The target is an acyl carrier family protein from Paenibacillus algicola.

Target sequence: MQKEEFKQQFLTFLQSINLDQEVREIDDTTNLLEAGYIDSLNMVEMIIYLEEMTGEEIAIENYQLRNFYTIEGIYHIFIANKVTVGGISDGYHDERF

Starting minibinder sequence: GPKEEIRKLRKELKKAGFSKRSIKKLANFVEEVYKQKEKEGKPTKRQARILRMMVHFARQVAKTDLIPKAHKQPYLNIADALEKLLQ

Predicted complex (target, then binder):
Amino acid sequence: MQKEEFKQQFLTFLQSINLDQEVREIDDTTNLLEAGYIDSLNMVEMIIYLEEMTGEEIAIENYQLRNFYTIEGIYHIFIANKVTVGGISDGYHDERF
Amino acid sequence: GPKEEIRKLRKELKKAGFSKRSIKKLANFVEEVYKQKEKEGKPTKRQARILRMMVHFARQVAKTDLIPKAHKQPYLNIADALEKLLQ
Repeated sequence: MQKEEFKQQFLTFLQSINLDQEVREIDDTTNLLEAGYIDSLNMVEMIIYLEEMTGEEIAIENYQLRNFYTIEGIYHIFIANKVTVGGISDGYHDERF
Repeated sequence: GPKEEIRKLRKELKKAGFSKRSIKKLANFVEEVYKQKEKEGKPTKRQARILRMMVHFARQVAKTDLIPKAHKQPYLNIADALEKLLQ
């Protein structure tokens, strides 16, 4: 998944959990917790959302709070290195199908 | 009982500066955990995982400079209350 595609989906998610304020434009480097878009409790909702998006469980004990501070950080840690079936399978592999 | 513990939890969440919506969501979740514990003796695997994640992050936030000093002890109290639900 490309960074801009991820960011658009992630902002839609942030809006869904911030019904009392508009989530309009957030810089990729904005600290989500300091800015009030995420608290320590709905961070769990965010993690579950990321797991559903990627299909992989996140072993929380391996991560620090700061790993979830920014959209950029979240993208690079959890999204950028993931294999996507639709984006990679079109003949880039030496597989018969 | 569960009603008194949830009332105490709501107070700590308020002291810690959580929004009304976050307080309502957590209170509802904890009610479901109590119902599950009454029925089956323990939380579901999913509930237990959610509780562990909440405890993990609440304790880490309490150590940061991202929240007011006055909120730190309530954060720790919240983590302790949630951890007891796992037992």

All structures and outcomes described here are computed predictions, and none has been measured experimentally.

## Round 1

The binder receives p.Leu26Phe in helix 2 and p.Met53Leu in helix 3, and ranks far worse than its parent, the starting design. Phe26 still meets target Leu41. Leu53 keeps methionine's contacts with target Val44, Ile47 and Ile60 but loses Ile48, and binder Ser22 loses its hydrogen bond to target Asp39. Branched leucine may fit less well than flexible methionine, although either mutation could be responsible.

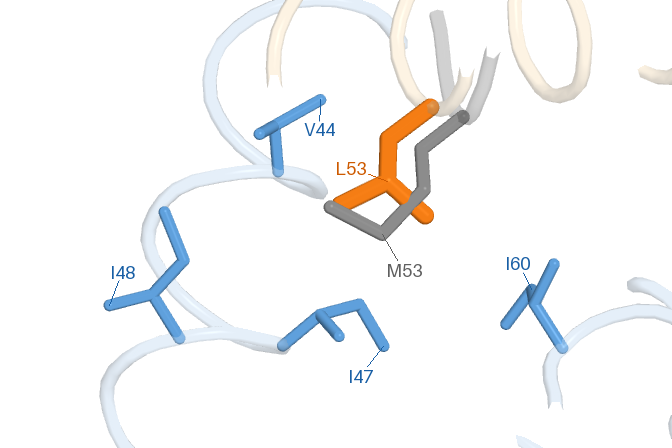
The p.Met53Leu site, with the old side chain in gray, the new one in orange, and target Val44, Ile47, Ile48 and Ile60 in blue. Only one of the repeated predictions is pictured each time, with dashes for its possible hydrogen bonds; the text goes by what most predictions agree on, which may be fewer bonds.

## Round 2

In helix 3, p.Arg49His is predicted to impair binding. Arginine forms salt bridges with target Glu51 and Glu57, lies against Glu57, and hydrogen-bonds to the backbone of Ile58. Histidine manages only a hydrogen bond to Glu51 and contact with Glu57. Being shorter and mostly uncharged, it probably complements this acidic patch less well.

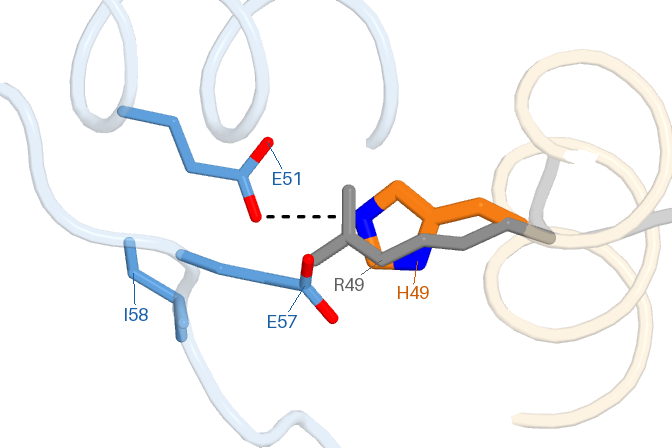
Binder p.Arg49His beside target Glu51, Glu57 and Ile58.

## Round 3

Combining p.Phe18His, in a loop, with p.Arg49Gln gives a poorer predicted binder. His18 preserves the contacts with target Asp39 and Leu41 and adds a hydrogen bond to Asp39, but neutral Gln49 gives up arginine's bonds and only grazes target Glu57. Binder Gln60 gains contact with target Gln64, while binder Ser22 and Met54 lose their respective links to target Asp39 and Leu41. The missing salt bridges are a plausible cause, though this round cannot isolate them.

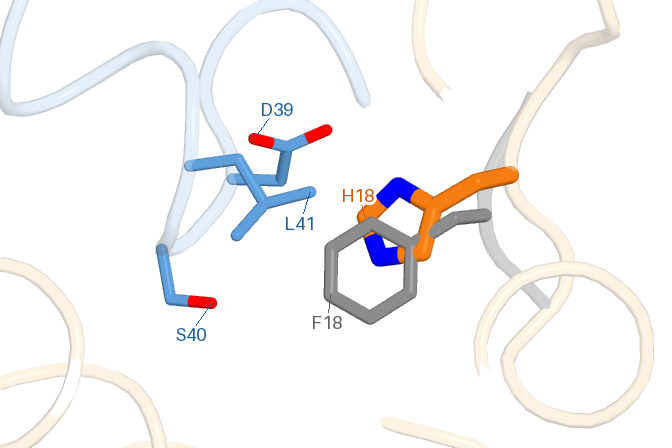
The p.Phe18His mutation with target Asp39, Ser40 and Leu41.

## Round 4

With p.Phe18Tyr, the ranking is essentially unchanged, so the parent stays. The ring still rests against target Asp39 and Leu41, and tyrosine adds a hydrogen bond to Ser40, while binder Phe57 loses contact with target Leu65. An extra hydrogen bond need not bring a net gain, since polar groups give up bonds with water to form it.

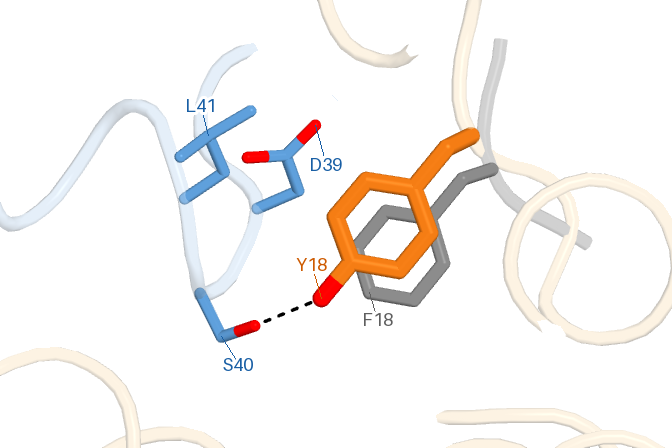
Target Asp39, Ser40 and Leu41 around binder p.Phe18Tyr.

## Round 5

On its own, p.Arg49Gln ranks worse. Glutamine only brushes target Glu51 and Glu57 and makes no bond to the Ile58 backbone. Binder Arg46 picks up a salt bridge to target Glu51 and a contact with Ile48, apparently without making up the loss. This mutation is therefore unfavorable even without the His18 of round 3.

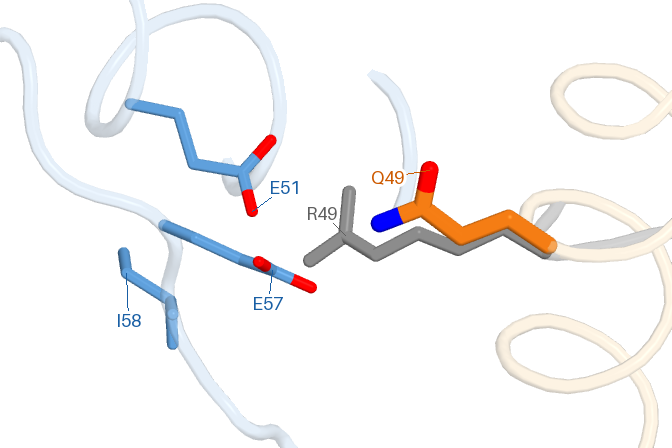
Binder p.Arg49Gln near target Glu51, Glu57 and Ile58.

## Round 6

The mutation p.Arg49Pro is computed to be unfavorable. All of arginine's interactions disappear, and proline makes no lasting contact in their place, although binder Phe57 now touches target Ser40. Proline also lacks a backbone amide hydrogen, so it may disturb helix 3 as well as removing the charge.

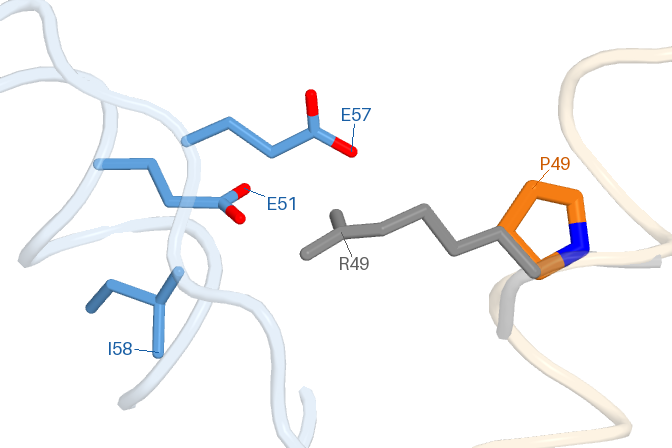
The p.Arg49Pro site with target Glu51, Glu57 and Ile58.

## Round 7

In helix 2, p.Arg21Thr makes little difference to predicted binding and is not kept. Arginine's contact with target Leu19 gives way to a hydrogen bond from threonine to target Asp20. The exchange seems roughly even, suggesting that this parent does not depend on a positive charge here.

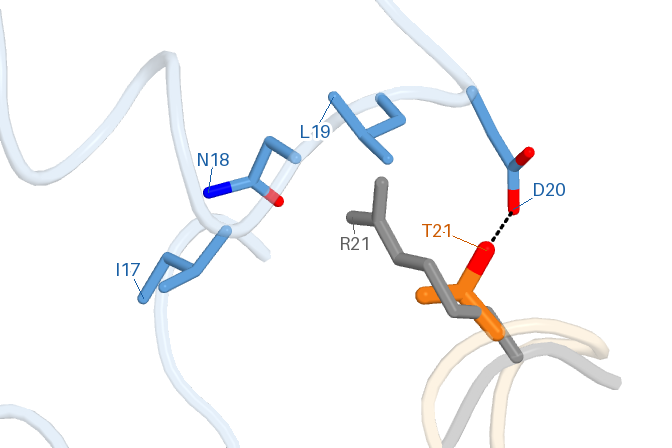
Binder p.Arg21Thr alongside target Ile17, Asn18, Leu19 and Asp20.

## Round 8

Introducing p.Met54Gln into helix 3 is predicted to improve binding, and this design becomes the parent. Glutamine, similar in length to methionine but polar, lies against the same target residue, Leu41. Nearby, binder Phe57 gains contact with target Ser40. That contact also appears in the unfavorable round 6, so the contacts offer no clear explanation.

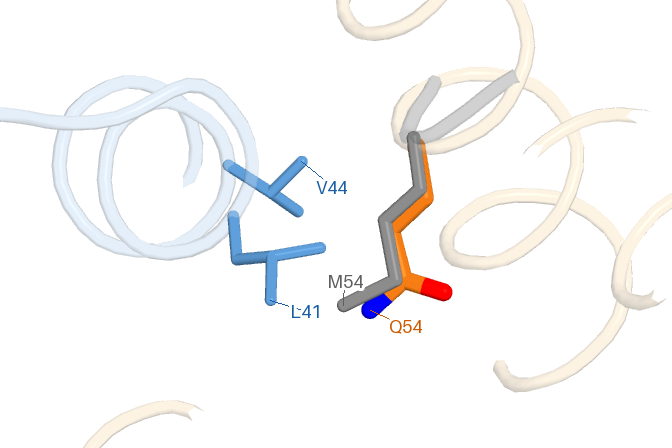
The p.Met54Gln mutation next to target Leu41 and Val44.

## Round 9

Together, p.Lys25His in helix 2 and p.Met53Val rank worse than the new parent. His25 loses lysine's salt bridge to target Glu45. Val53 reaches target Val44 but no longer Ile47, Ile48 or Ile60, and binder Ile50 and Phe57 lose target Ile48 and Ile47, respectively. Binder Gln54 does gain a hydrogen bond to the backbone of target Leu41. Thinner hydrophobic packing is a likely cost, but the mutations' effects are not separated.

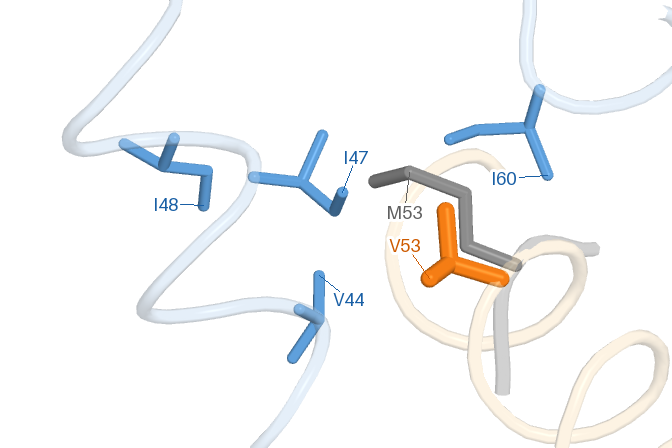
Binder p.Met53Val with target Val44, Ile47, Ile48 and Ile60.

## Round 10

The p.Lys25Val variant is a better predicted binder and is carried forward with Gln54. The salt bridge to target Glu45 disappears, and valine makes no persistent contact in this model, so the contacts do not explain the gain. The result does show that a modelled salt bridge can be dispensable.

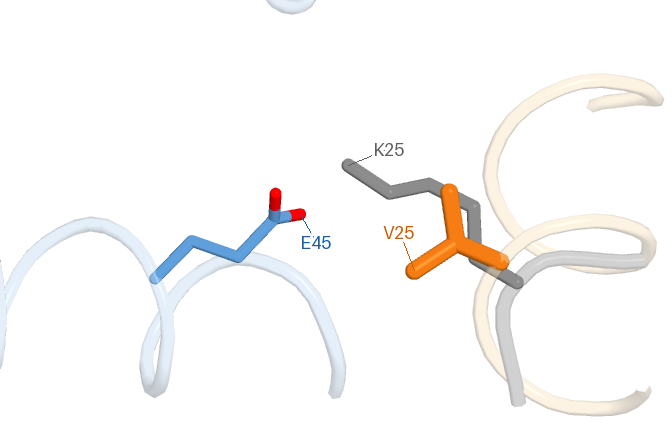
The p.Lys25Val site and target Glu45.

## Round 11

Back in the loop, p.Phe18Val is computed to be unfavorable. Valine retains target Leu41 but loses the ring's contact with Asp39. Binder Gln54 also parts from target Leu41, while binder Gln60 gains a hydrogen bond to the backbone of target Leu65. Given that tyrosine is tolerated, a broad aromatic ring probably covers this surface better than a small branched group.

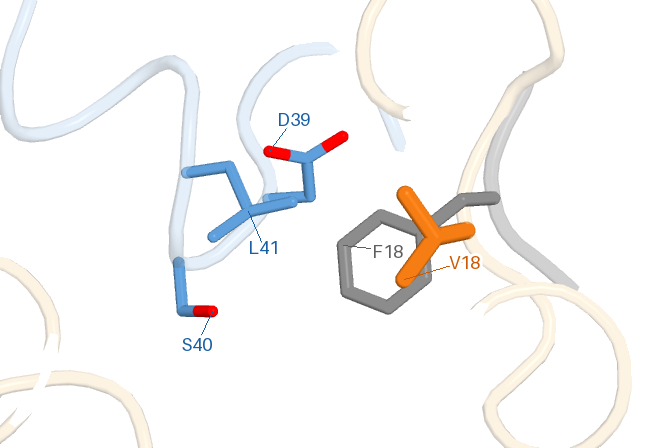
Binder p.Phe18Val beside target Asp39, Ser40 and Leu41.

## Round 12

The design carrying p.Arg49Lys ranks worse. Lysine preserves the salt bridges to target Glu51 and Glu57, yet loses the close packing against Glu57 and the hydrogen bond to the Ile58 backbone. Positive charge alone thus appears insufficient. Arginine's flat guanidinium group can donate hydrogen bonds in several directions, which may let it engage the acids and the backbone together.

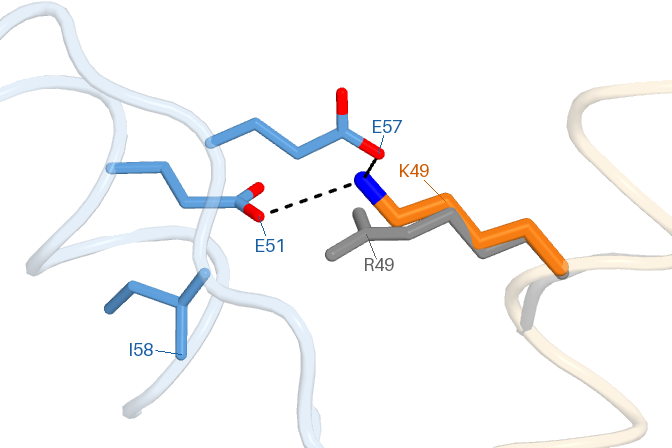
Target Glu51, Glu57 and Ile58 around binder p.Arg49Lys.

## Round 13

Pairing p.Met53Tyr with p.Tyr75Arg, in helix 4, is predicted to impair binding severely. In this parent, Met53 touches target Val44 and Ile60; tyrosine adds Ile47 and a hydrogen bond to the Ile58 backbone. Arg75 hydrogen-bonds to target Ser40, which Tyr75 only skims. Binder Ile50 gains target Val44, while binder Gln54 and Leu66 lose target Leu41 and Leu33, respectively. The new contacts do not explain so large a drop, which might reflect crowding or the burial of polar groups at either site.

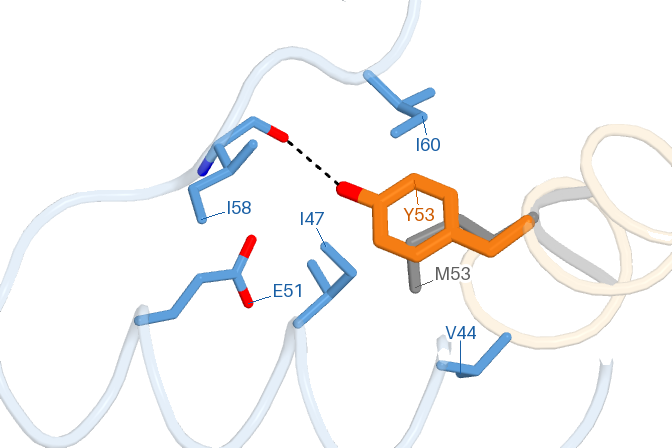
The p.Met53Tyr mutation among target Val44, Ile47, Glu51, Ile58 and Ile60.

## Round 14

By itself, p.Met53Phe yields a poorer predicted binder. The ring keeps target Val44 and Ile60 and adds Ile47, and binder Ile50 gains target Val44, so lost contacts cannot account for the result. Shape may matter more: methionine can bend among branched hydrophobic side chains in ways a rigid ring cannot.

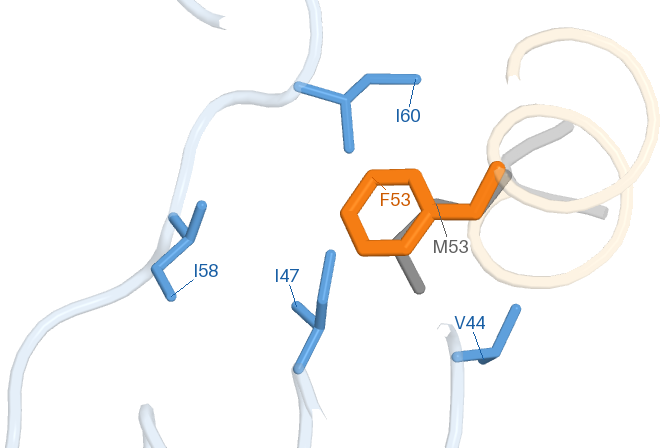
Binder p.Met53Phe with target Val44, Ile47, Ile58 and Ile60.

## Round 15

The mutation p.Arg21Ala ranks worse. In the current parent, Arg21 lies against target Ile17 and forms a salt bridge with Glu45, the former partner of binder Lys25. Alanine sustains neither, and binder Gln54 loses target Val44. Unlike threonine in round 7, alanine offers no replacement interaction, which may explain the difference, although the parents also differ.

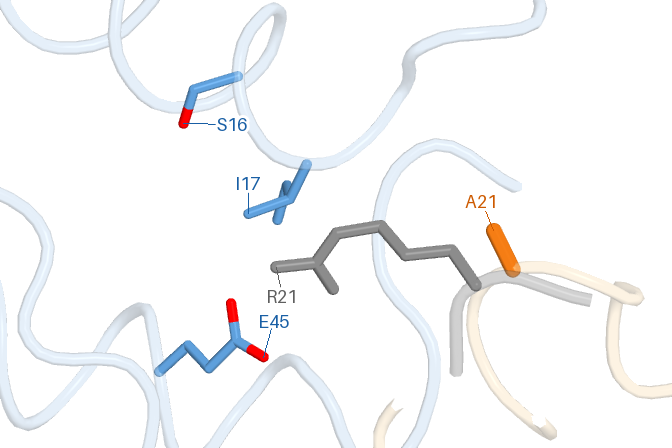
The p.Arg21Ala site near target Ser16, Ile17 and Glu45.

## Round 16

Jointly, p.Gln54Leu and p.Tyr75His are computed to be favorable, and both pass into the parent. Leucine meets target Leu41 and Val44 as glutamine does, and His75, like tyrosine, scarcely reaches target Ser40. Binder Met53 gains target Ile47, and binder Val61 gains target Met43. A nonpolar, helix-favoring leucine plausibly suits its hydrophobic neighbors, but neither mutation can be credited alone.

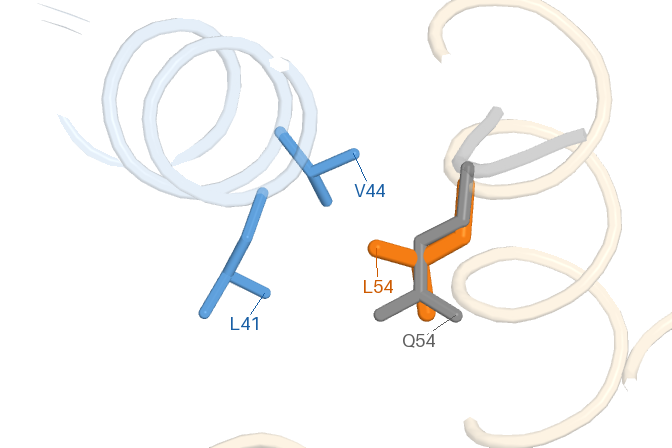
Binder p.Gln54Leu against target Leu41 and Val44.

## Round 17

Adding p.Arg49Ile and p.Leu54Ile is predicted to impair binding. Ile54 maintains contact with target Leu41 and Val44, whereas Ile49 loses all of arginine's interactions with target Glu51, Glu57 and Ile58. Target Ser40 gains contact with binder Phe18 and loses it with binder Val61. Earlier rounds make position 49 the likelier cause, without excluding a cost at 54.

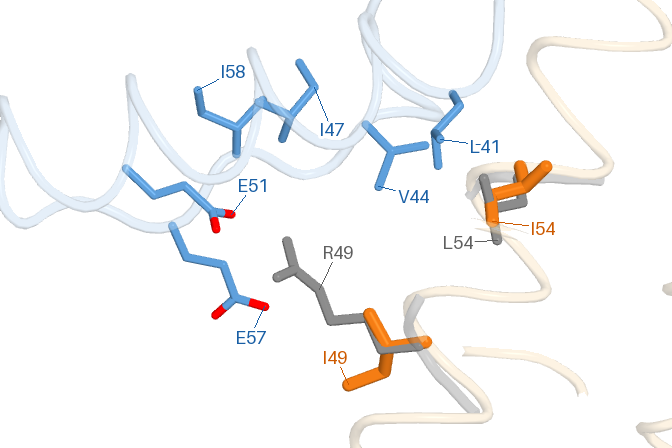
The p.Arg49Ile and p.Leu54Ile sites with target Leu41, Val44, Ile47, Glu51, Glu57 and Ile58.

## Round 18

In helix 3, p.Phe57Leu and p.Ala58Val leave the ranking about level, and the parent is retained. Leu57 keeps target Met43, Val44 and Ile60 but gives up Ser40, Ile47, Leu65 and Phe68. Val58, like alanine, only grazes target Ser40. Binder Met53 and Val61 also lose target Ile47 and Met43, respectively. The contacts do not reveal why these losses cost so little.

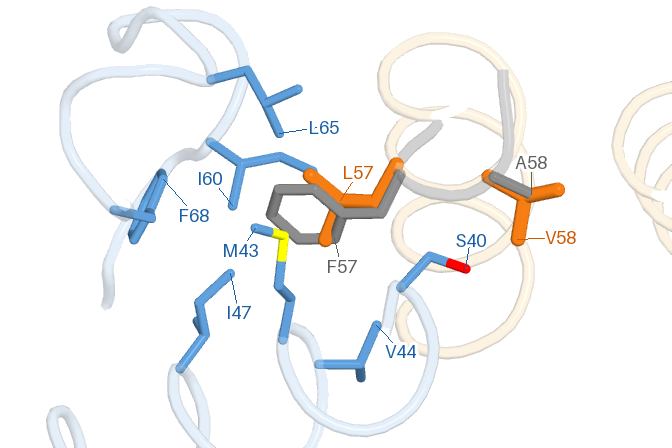
Binder p.Phe57Leu and p.Ala58Val with target Ser40, Met43, Val44, Ile47, Ile60, Leu65 and Phe68.

## The final design and its lessons

The best design is that of round 16, which differs from the start by p.Lys25Val, p.Met54Leu and p.Tyr75His. It ranks far better than the starting design, and its interface is predicted with confidence.

Final sequence: GPKEEIRKLRKELKKAGFSKRSIKVLANFVEEVYKQKEKEGKPTKRQARILRMLVHFARQVAKTDLIPKAHKQPHLNIADALEKLLQ

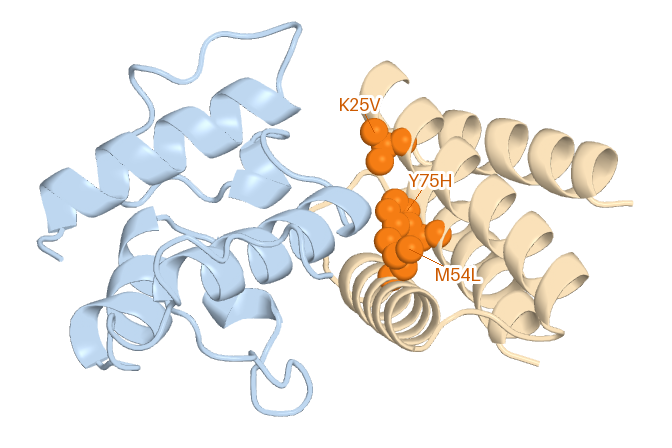
The final complex, with the target in pale blue, the binder in pale orange, and side chains that differ from the start as orange spheres.

The predictions favor a largely hydrophobic face on binder helix 3. Its Ile50, Met53, Leu54, Phe57 and Val61 cover a target surface that includes Leu41, Met43, Val44, Ile47, Ile48, Ile60 and Leu65. Around this core, binder Val25 and Leu26 meet target Leu41 in the final model, and binder Leu66 rests on target Leu33, Glu34 and Tyr69. Binder Arg21 pairs with target Glu45, and binder Ser22 hydrogen-bonds to target Asp39 and Asn42.

The clearest preference is for arginine at binder position 49, where it engages target Glu51, Glu57 and the Ile58 backbone; even lysine falls short. Flexible methionine is favored at 53, although only phenylalanine is compared with it in isolation. Position 18 accepts phenylalanine or tyrosine, valine outranks lysine at 25, and leucine at 54 is favored in combination with His75. Position 57 tolerates leucine, at least alongside Val58.

On these predictions, a binder should avoid replacing Arg49, putting an aromatic ring at 53, or trimming Phe18 to valine or Arg21 to alanine. The target appears to reward side chains that match its local shape and chemistry more than it rewards additional contacts.